The target is a thioredoxin family protein from Microbacteriaceae.

Target sequence: MKLLFFASSFCEPCIQTRAVLDQASTLVPALTIAELDAVSHEAEAERAGIRSTPTVIVLDQDDAEVFRAEGVPTLNQVLVALAKAV

Starting binder sequence: SEEEFLGLSFEEFLAYVVAALASGMPPEKIRRIARAYVERMEDPEEAEEAMRLFEEIAERVEARRRRRR

A model of the two together, with the target as the first chain:
Amino acid sequence: MKLLFFASSFCEPCIQTRAVLDQASTLVPALTIAELDAVSHEAEAERAGIRSTPTVIVLDQDDAEVFRAEGVPTLNQVLVALAKAV
Amino acid sequence: SEEEFLGLSFEEFLAYVVAALASGMPPEKIRRIARAYVERMEDPEEAEEAMRLFEEIAERVEARRRRRR
Repeated sequence: MKLLFFASSFCEPCIQTRAVLDQASTLVPALTIAELDAVSHEAEAERAGIRSTPTVIVLDQDDAEVFRAEGVPTLNQVLVALAKAV
Repeated sequence: SEEEFLGLSFEEFLAYVVAALASGMPPEKIRRIARAYVERMEDPEEAEEAMRLFEEIAERVEARRRRRR
């Protein structure tokens, strides 16, 4: 199970999102999170259609997107997406 | 089956389901344990919503496993 987390510097909601994702990782040890700075990884951000940070994307085993949230997701939203992505 | 999942909070139960599916648990067993879990919920509307959620999860996993197998 993979999750892409696009973030940026000086982003208060990104701090809150990171805390939610840390909780998800504690509950789901198999979760792989890739945190990408949207500025440093501009090409990846453009290919993913990132318009703002934070943006959280959950990928299934075939790397197909099953969930996207712009803004701070809830822990429930993340866990549901992971269950669908398994 | 063991019933230790009945004492979990909803978020903990969601994580339990994720781990079980990742370990290869059949989606039909997920439906059974989800039904047992939601039957203990106090609010019938919340129980109905939760059961629909777990049914959607089971259906999606079934479809994905058929495509890969």

All structures and outcomes described here were computed, and none was measured in an experiment.

## Step 1: position 14

The first swap was L to Y at position 14, in the binder's second helix, where the leucine lay against target L79 and V80. The result was a far poorer predicted binder, and the starting sequence remained the working design. The variant could not be placed on the target with confidence. A long aromatic side chain with a polar tip probably fitted badly against this aliphatic patch.

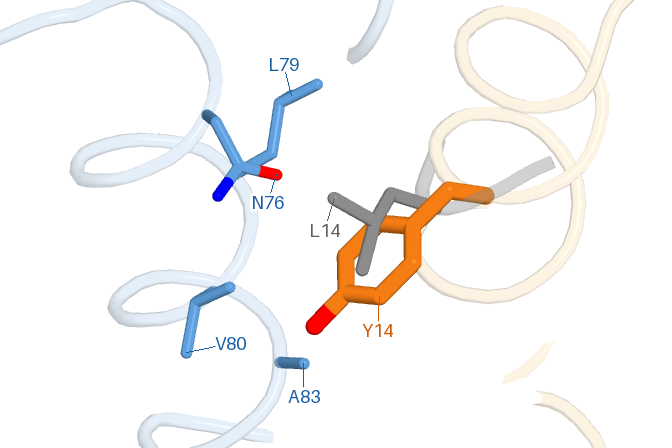
L to Y at position 14, with the old side chain in gray, the new one in orange, and target N76, L79, V80 and A83 in blue. Throughout, dashed lines are the polar contacts of just the one model drawn; the discussion ignores those that don't recur across predictions.

## Step 2: position 18

One helical turn along came V to W at position 18. The valine sat among target M1, V28, L82 and A83. This variant was a much poorer predicted binder and was dropped. No reliable bound arrangement emerged, which suggests that the hydrophobic pocket around the valine had no room for an indole ring.

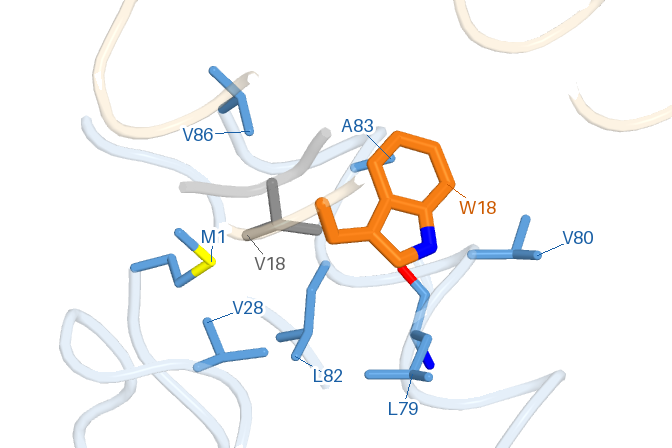
V to W at position 18, with target residues including M1, V28, L82 and A83.

## Step 3: position 67

Near the end of the binder's fourth helix, R to N at position 67 replaced an arginine that only grazed target D62. The variant was neither a better nor a poorer predicted binder, so the arginine stayed. Asparagine made no lasting contact with the target, but there had apparently been little to lose.

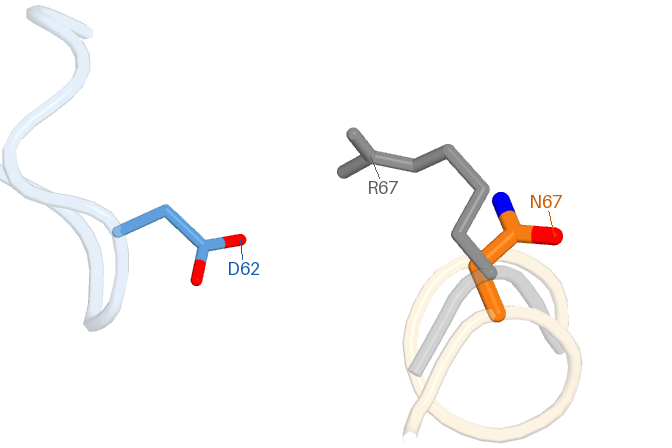
R to N at position 67, beside target D62.

## Step 4: position 53

Earlier in the fourth helix, L to N at position 53 replaced a leucine resting on target V80. This gave a far better predicted binder, which became the working design. The asparagine only brushed V80, so the contacts do not explain the gain. A smaller, more polar residue may have let the helix settle more comfortably against the target.

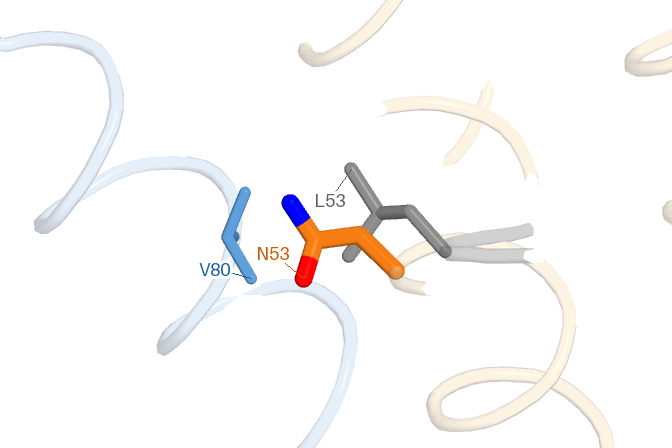
L to N at position 53, beside target V80.

## Step 5: position 57

The next swap, I to W at position 57, involved a fourth-helix residue that leaned on target A83 and K84. The design became a far poorer predicted binder, and isoleucine was retained. Tryptophan touched target V80 and A83, and binder R60 gained a hydrogen bond to the backbone of target K84. However, binder E11, L14 and E56 lost their packing against target L79, V80 and K84, respectively. The large ring seems to have wedged the surfaces apart.

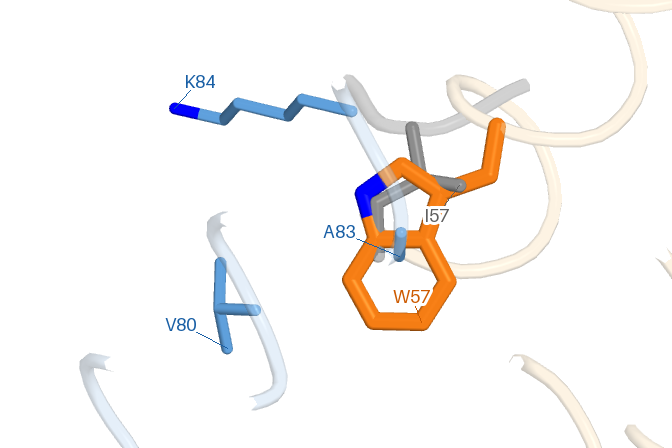
I to W at position 57, with target V80, A83 and K84.

## Step 6: position 12

In the second helix, E to R at position 12 reversed the charge of a residue with no consistent target contact. The variant was about as good a predicted binder as the working design and was not adopted. Arginine did reach target L27, but a flexible side chain touching a leucine at the rim probably adds little.

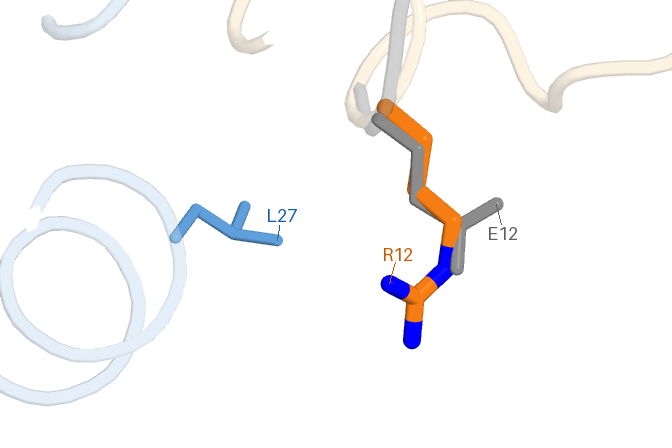
E to R at position 12, beside target L27.

## Step 7: position 57

With I to V at position 57, the side chain against target A83 and K84 was shortened by one carbon. Predicted binding hardly moved, and the working design kept isoleucine. Valine held the same contacts, so a compact, branched hydrophobic residue appeared to be enough here.

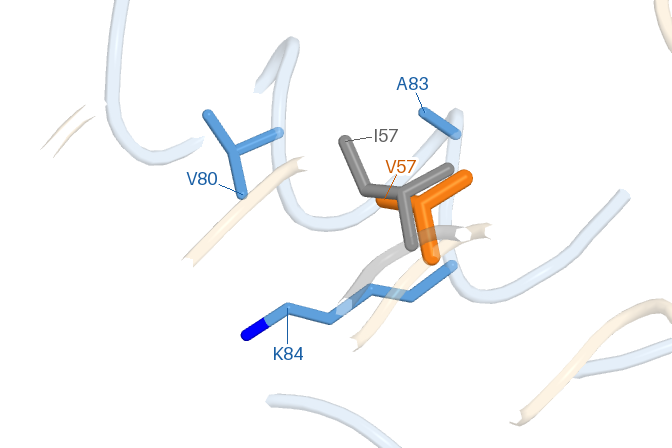
I to V at position 57, with target V80, A83 and K84.

## Step 8: position 18

The swap V to L at position 18 added one carbon to a side chain that, in the working design, touched target M1, L82 and A83. A much poorer predicted binder resulted, and it was set aside. Leucine kept those contacts and also reached target V28 and V86, while binder L21 lost hold of V86. Taken with tryptophan, this pointed to a tight size limit, with extra bulk displacing a neighbour.

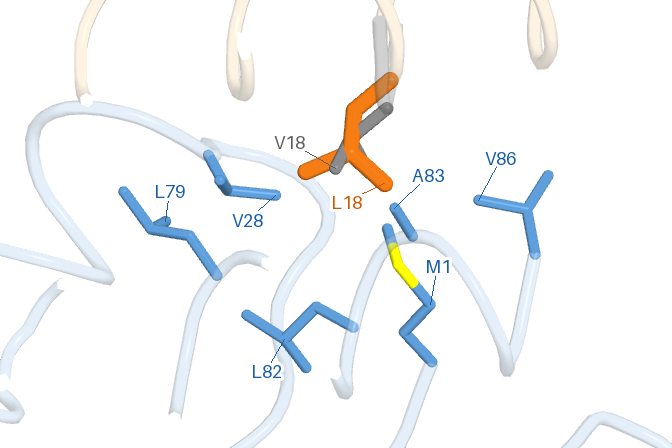
V to L at position 18, with target residues including M1, V28, L82, A83 and V86.

## Step 9: position 11

Near the start of the second helix, E to P at position 11 replaced a glutamate lying across target L75, N76 and L79. The proline variant was a better predicted binder and took over as the working design, with N53 still in place. Proline touched only L75. It is well tolerated in the first turn of a helix and may have steadied the backbone, while also removing a charge from beside the target's leucines.

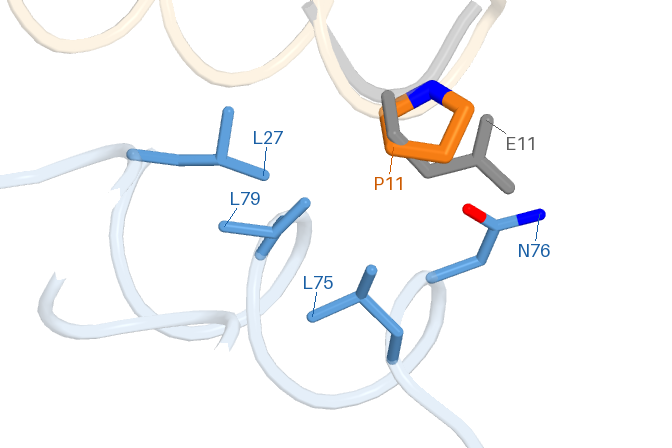
E to P at position 11, with target L27, L75, N76 and L79.

## Step 10: position 56

In the fourth helix, E to D at position 56 shortened a residue that lay against target K84 and formed a salt bridge with it. This made an essentially equivalent predicted binder, and glutamate stayed. Aspartate preserved both the packing and the salt bridge, presumably because the flexible lysine could meet either carboxylate.

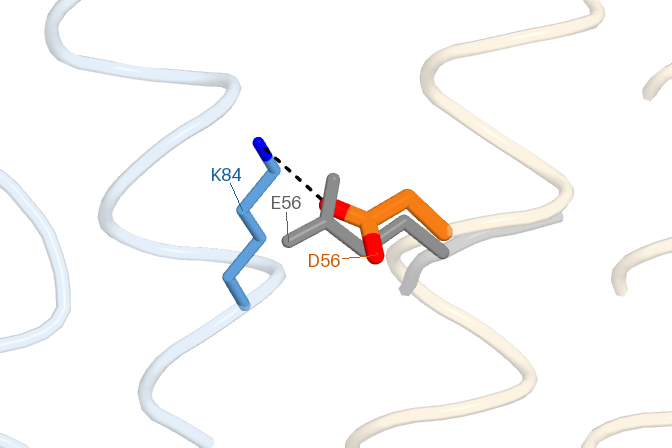
E to D at position 56, beside target K84.

## Step 11: position 11

Next came P to L at position 11, where the proline touched target L75. The outcome was a far poorer predicted binder, so proline remained. Leucine reached target N76 as well as L75, yet the wider contact did not pay. Proline's compact shape or its restraint on the backbone likely mattered more than added hydrophobic surface.

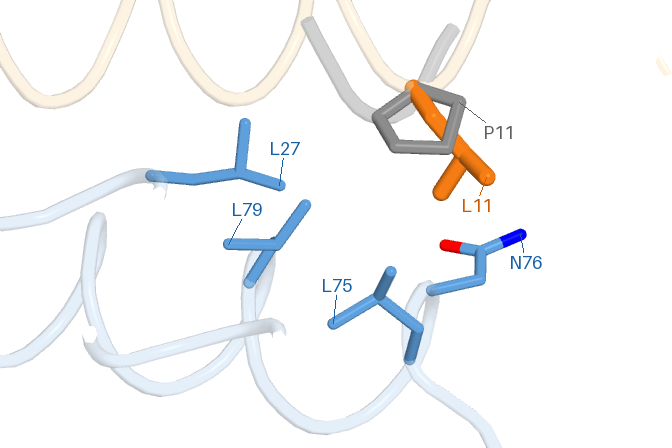
P to L at position 11, with target L27, L75, N76 and L79.

## Step 12: position 57

The swap I to V at position 57 was repeated, now with P11 present and the isoleucine still against target A83 and K84. It yielded a comparable predicted binder and was not carried forward. Valine again met both residues, supporting the idea that isoleucine's extra carbon contributed little.

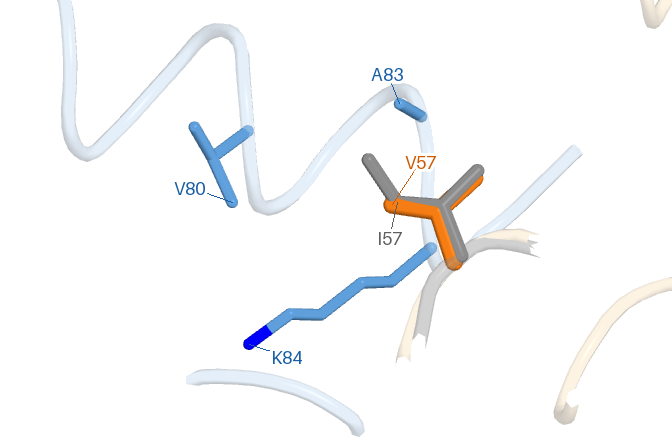
I to V at position 57 in the P11 design, with target V80, A83 and K84.

## Step 13: position 18

The P11 design also received V to L at position 18, where valine contacted target M1, L82 and A83. Once more the variant was a far poorer predicted binder, and valine was kept. Leucine spread to target V28 and V86, and binder L21 again lost V86. Binder L14 also parted from target N76, and binder R64 lost its hydrogen bond to the backbone of target K84. Crowding in this pocket seemed to disturb both binding helices.

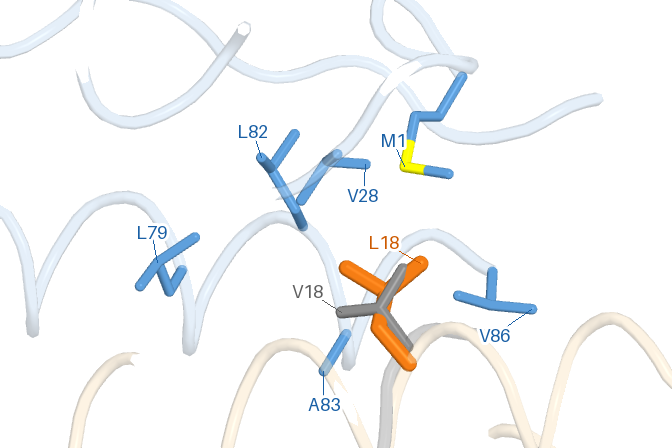
V to L at position 18 in the P11 design, with target residues including M1, V28, L82, A83 and V86.

## Step 14: position 22

Farther along the second helix, A to Q at position 22 lengthened a residue in only glancing contact with target V86. As a predicted binder the variant was about level with the working design, which kept alanine. Glutamine lay against target M1 and V86, the two ends of that chain. This edge apparently had room for a flexible side chain but offered little in return.

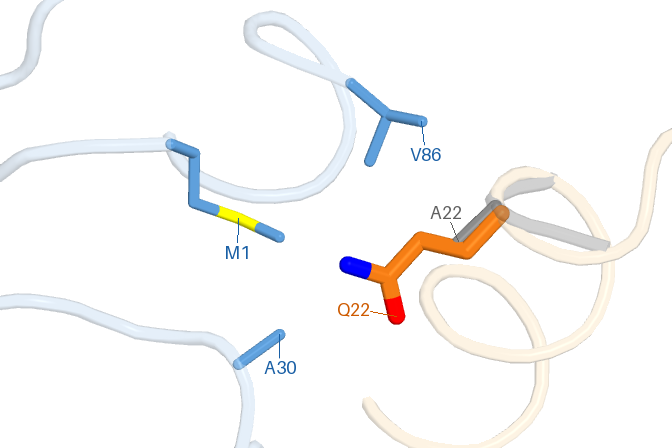
A to Q at position 22, with target M1, A30 and V86.

## Step 15: position 11

The swap P to I at position 11 again replaced the proline next to target L75. It made the design a poorer predicted binder and was discarded. Isoleucine covered target L75, N76 and L79, as the original glutamate had. Glutamate, leucine and isoleucine had all reached farther than proline and fared worse, which argued for the value of a small, rigid residue here.

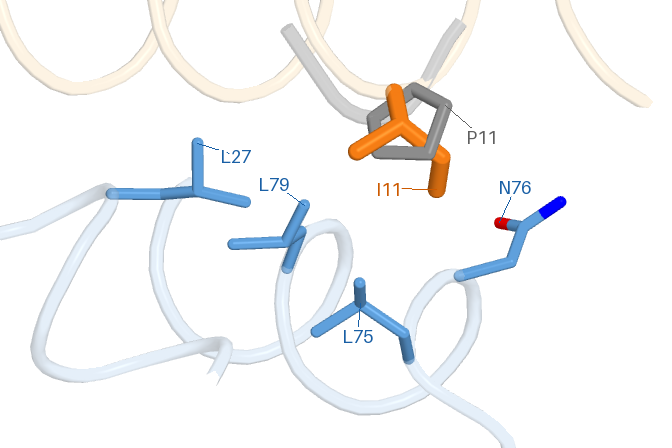
P to I at position 11, with target L27, L75, N76 and L79.

## Step 16: position 22

With A to Y at position 22, an aromatic ring replaced the alanine that skimmed target V86. This was a poorer predicted binder, and alanine stayed. Tyrosine touched target M1, A30 and V86 and hydrogen-bonded to the M1 backbone, but binder R64 lost its salt bridge to target D60. Unlike glutamine, the rigid ring may have shifted the binder enough to cost more than it gained.

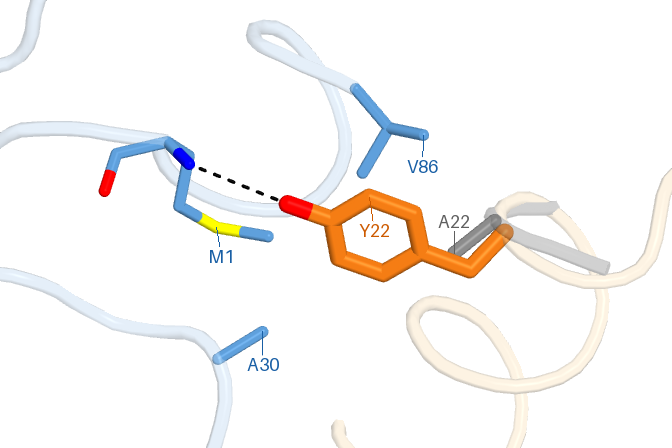
A to Y at position 22, with target M1, A30 and V86.

## Step 17: position 14

The swap L to I at position 14 changed the branching of a side chain now lying against target N76, L79 and V80. The variant was no better or poorer a predicted binder to any clear degree, and leucine was retained. Isoleucine made the same contacts. Given the tyrosine result, the site seemed to depend on size and aliphatic character more than exact shape.

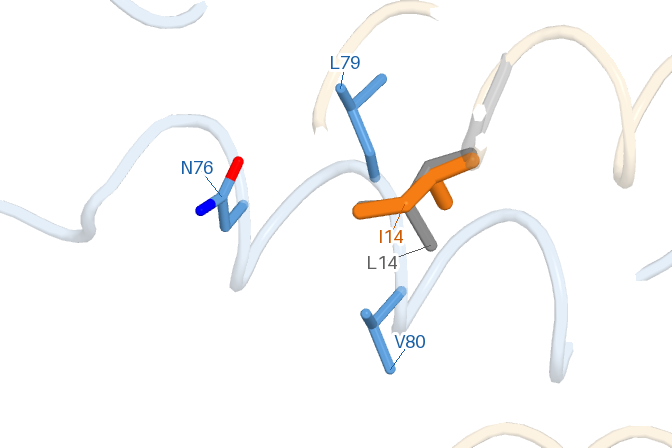
L to I at position 14, with target N76, L79 and V80.

## Step 18: position 56

In E to W at position 56, the residue replaced was the glutamate paired with target K84. The variant came out a much poorer predicted binder and was dropped. Tryptophan still lay against the lysine but could not form the salt bridge, and binder R67 lost the one it had by then made with target D62. Since aspartate had been tolerated, the negative charge probably mattered, although the ring's bulk may also have hurt.

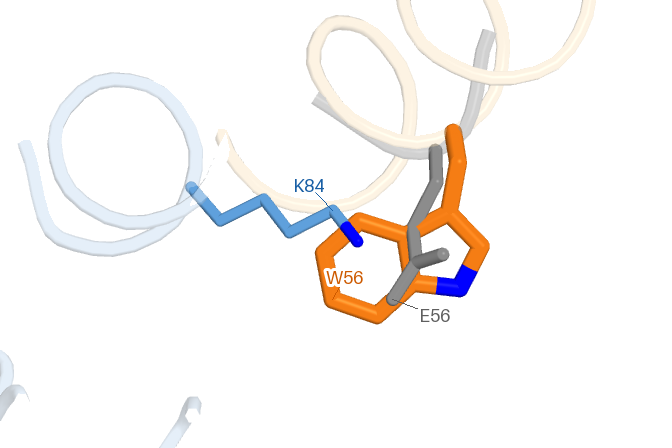
E to W at position 56, beside target K84.

## Step 19: position 68

At the tail of the fourth helix, R to T at position 68 replaced an arginine in marginal contact with target Q61. The change left an equally good predicted binder, or nearly so, and was not kept. Threonine had no persistent contact with the target, consistent with a position on the fringe of the interface.

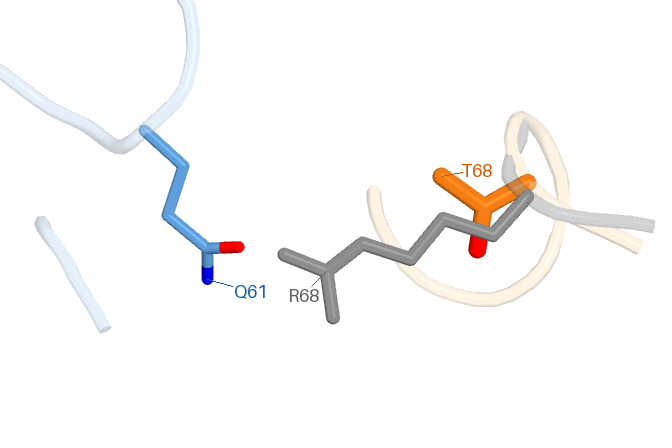
R to T at position 68, beside target Q61.

## What the target wants from a binder

The best design carried two swaps, L to N at position 53 and E to P at position 11. It was a far better predicted binder than the starting design, and its interface was modelled with confidence.

Final binder sequence: SEEEFLGLSFPEFLAYVVAALASGMPPEKIRRIARAYVERMEDPEEAEEAMRNFEEIAERVEARRRRRR

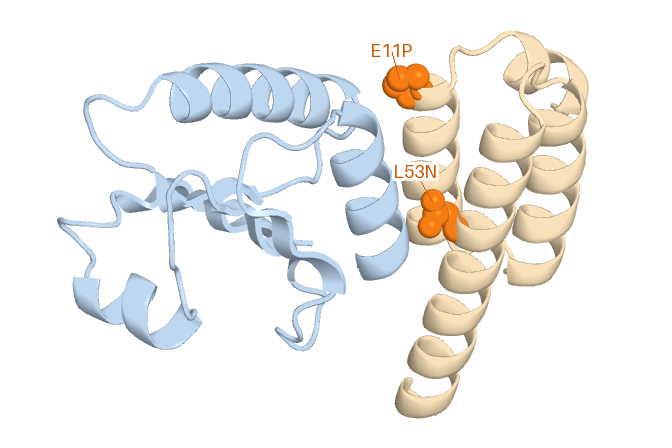
The final complex, with the target in pale blue, the binder in pale orange, and the side chains that differ from the start as orange spheres.

The predictions favored a close, mostly aliphatic fit to the target's last helix, from L75 to K84, and to nearby M1, L27, V28 and V86. Binder positions 14, 18 and 57 carried the centre of that fit, preferring leucine or isoleucine at 14, valine at 18, and isoleucine or valine at 57. Binder F10, A15 and L21 extended the contact but were never varied. Proline was favored at position 11, and asparagine over leucine at 53, although the reason for the latter remained unclear.

Around this core, the predictions favored an acidic residue at binder position 56, facing target K84. Binder R60 and R64, also untested, lay against the end of the target chain, with R64 bonding to the K84 and V86 backbone and pairing with target D60. Binder positions 12, 67 and 68 tolerated the swaps tried, and 22 accepted alanine or glutamine.

The main thing to avoid was added bulk. Aromatic residues at binder positions 14, 18, 22, 56 and 57 all gave poorer predicted binders, as did leucine at 18 and leucine or isoleucine in place of P11. Touching more of the target was no guide to improvement, since both retained swaps reduced the residue's own contact when they were made.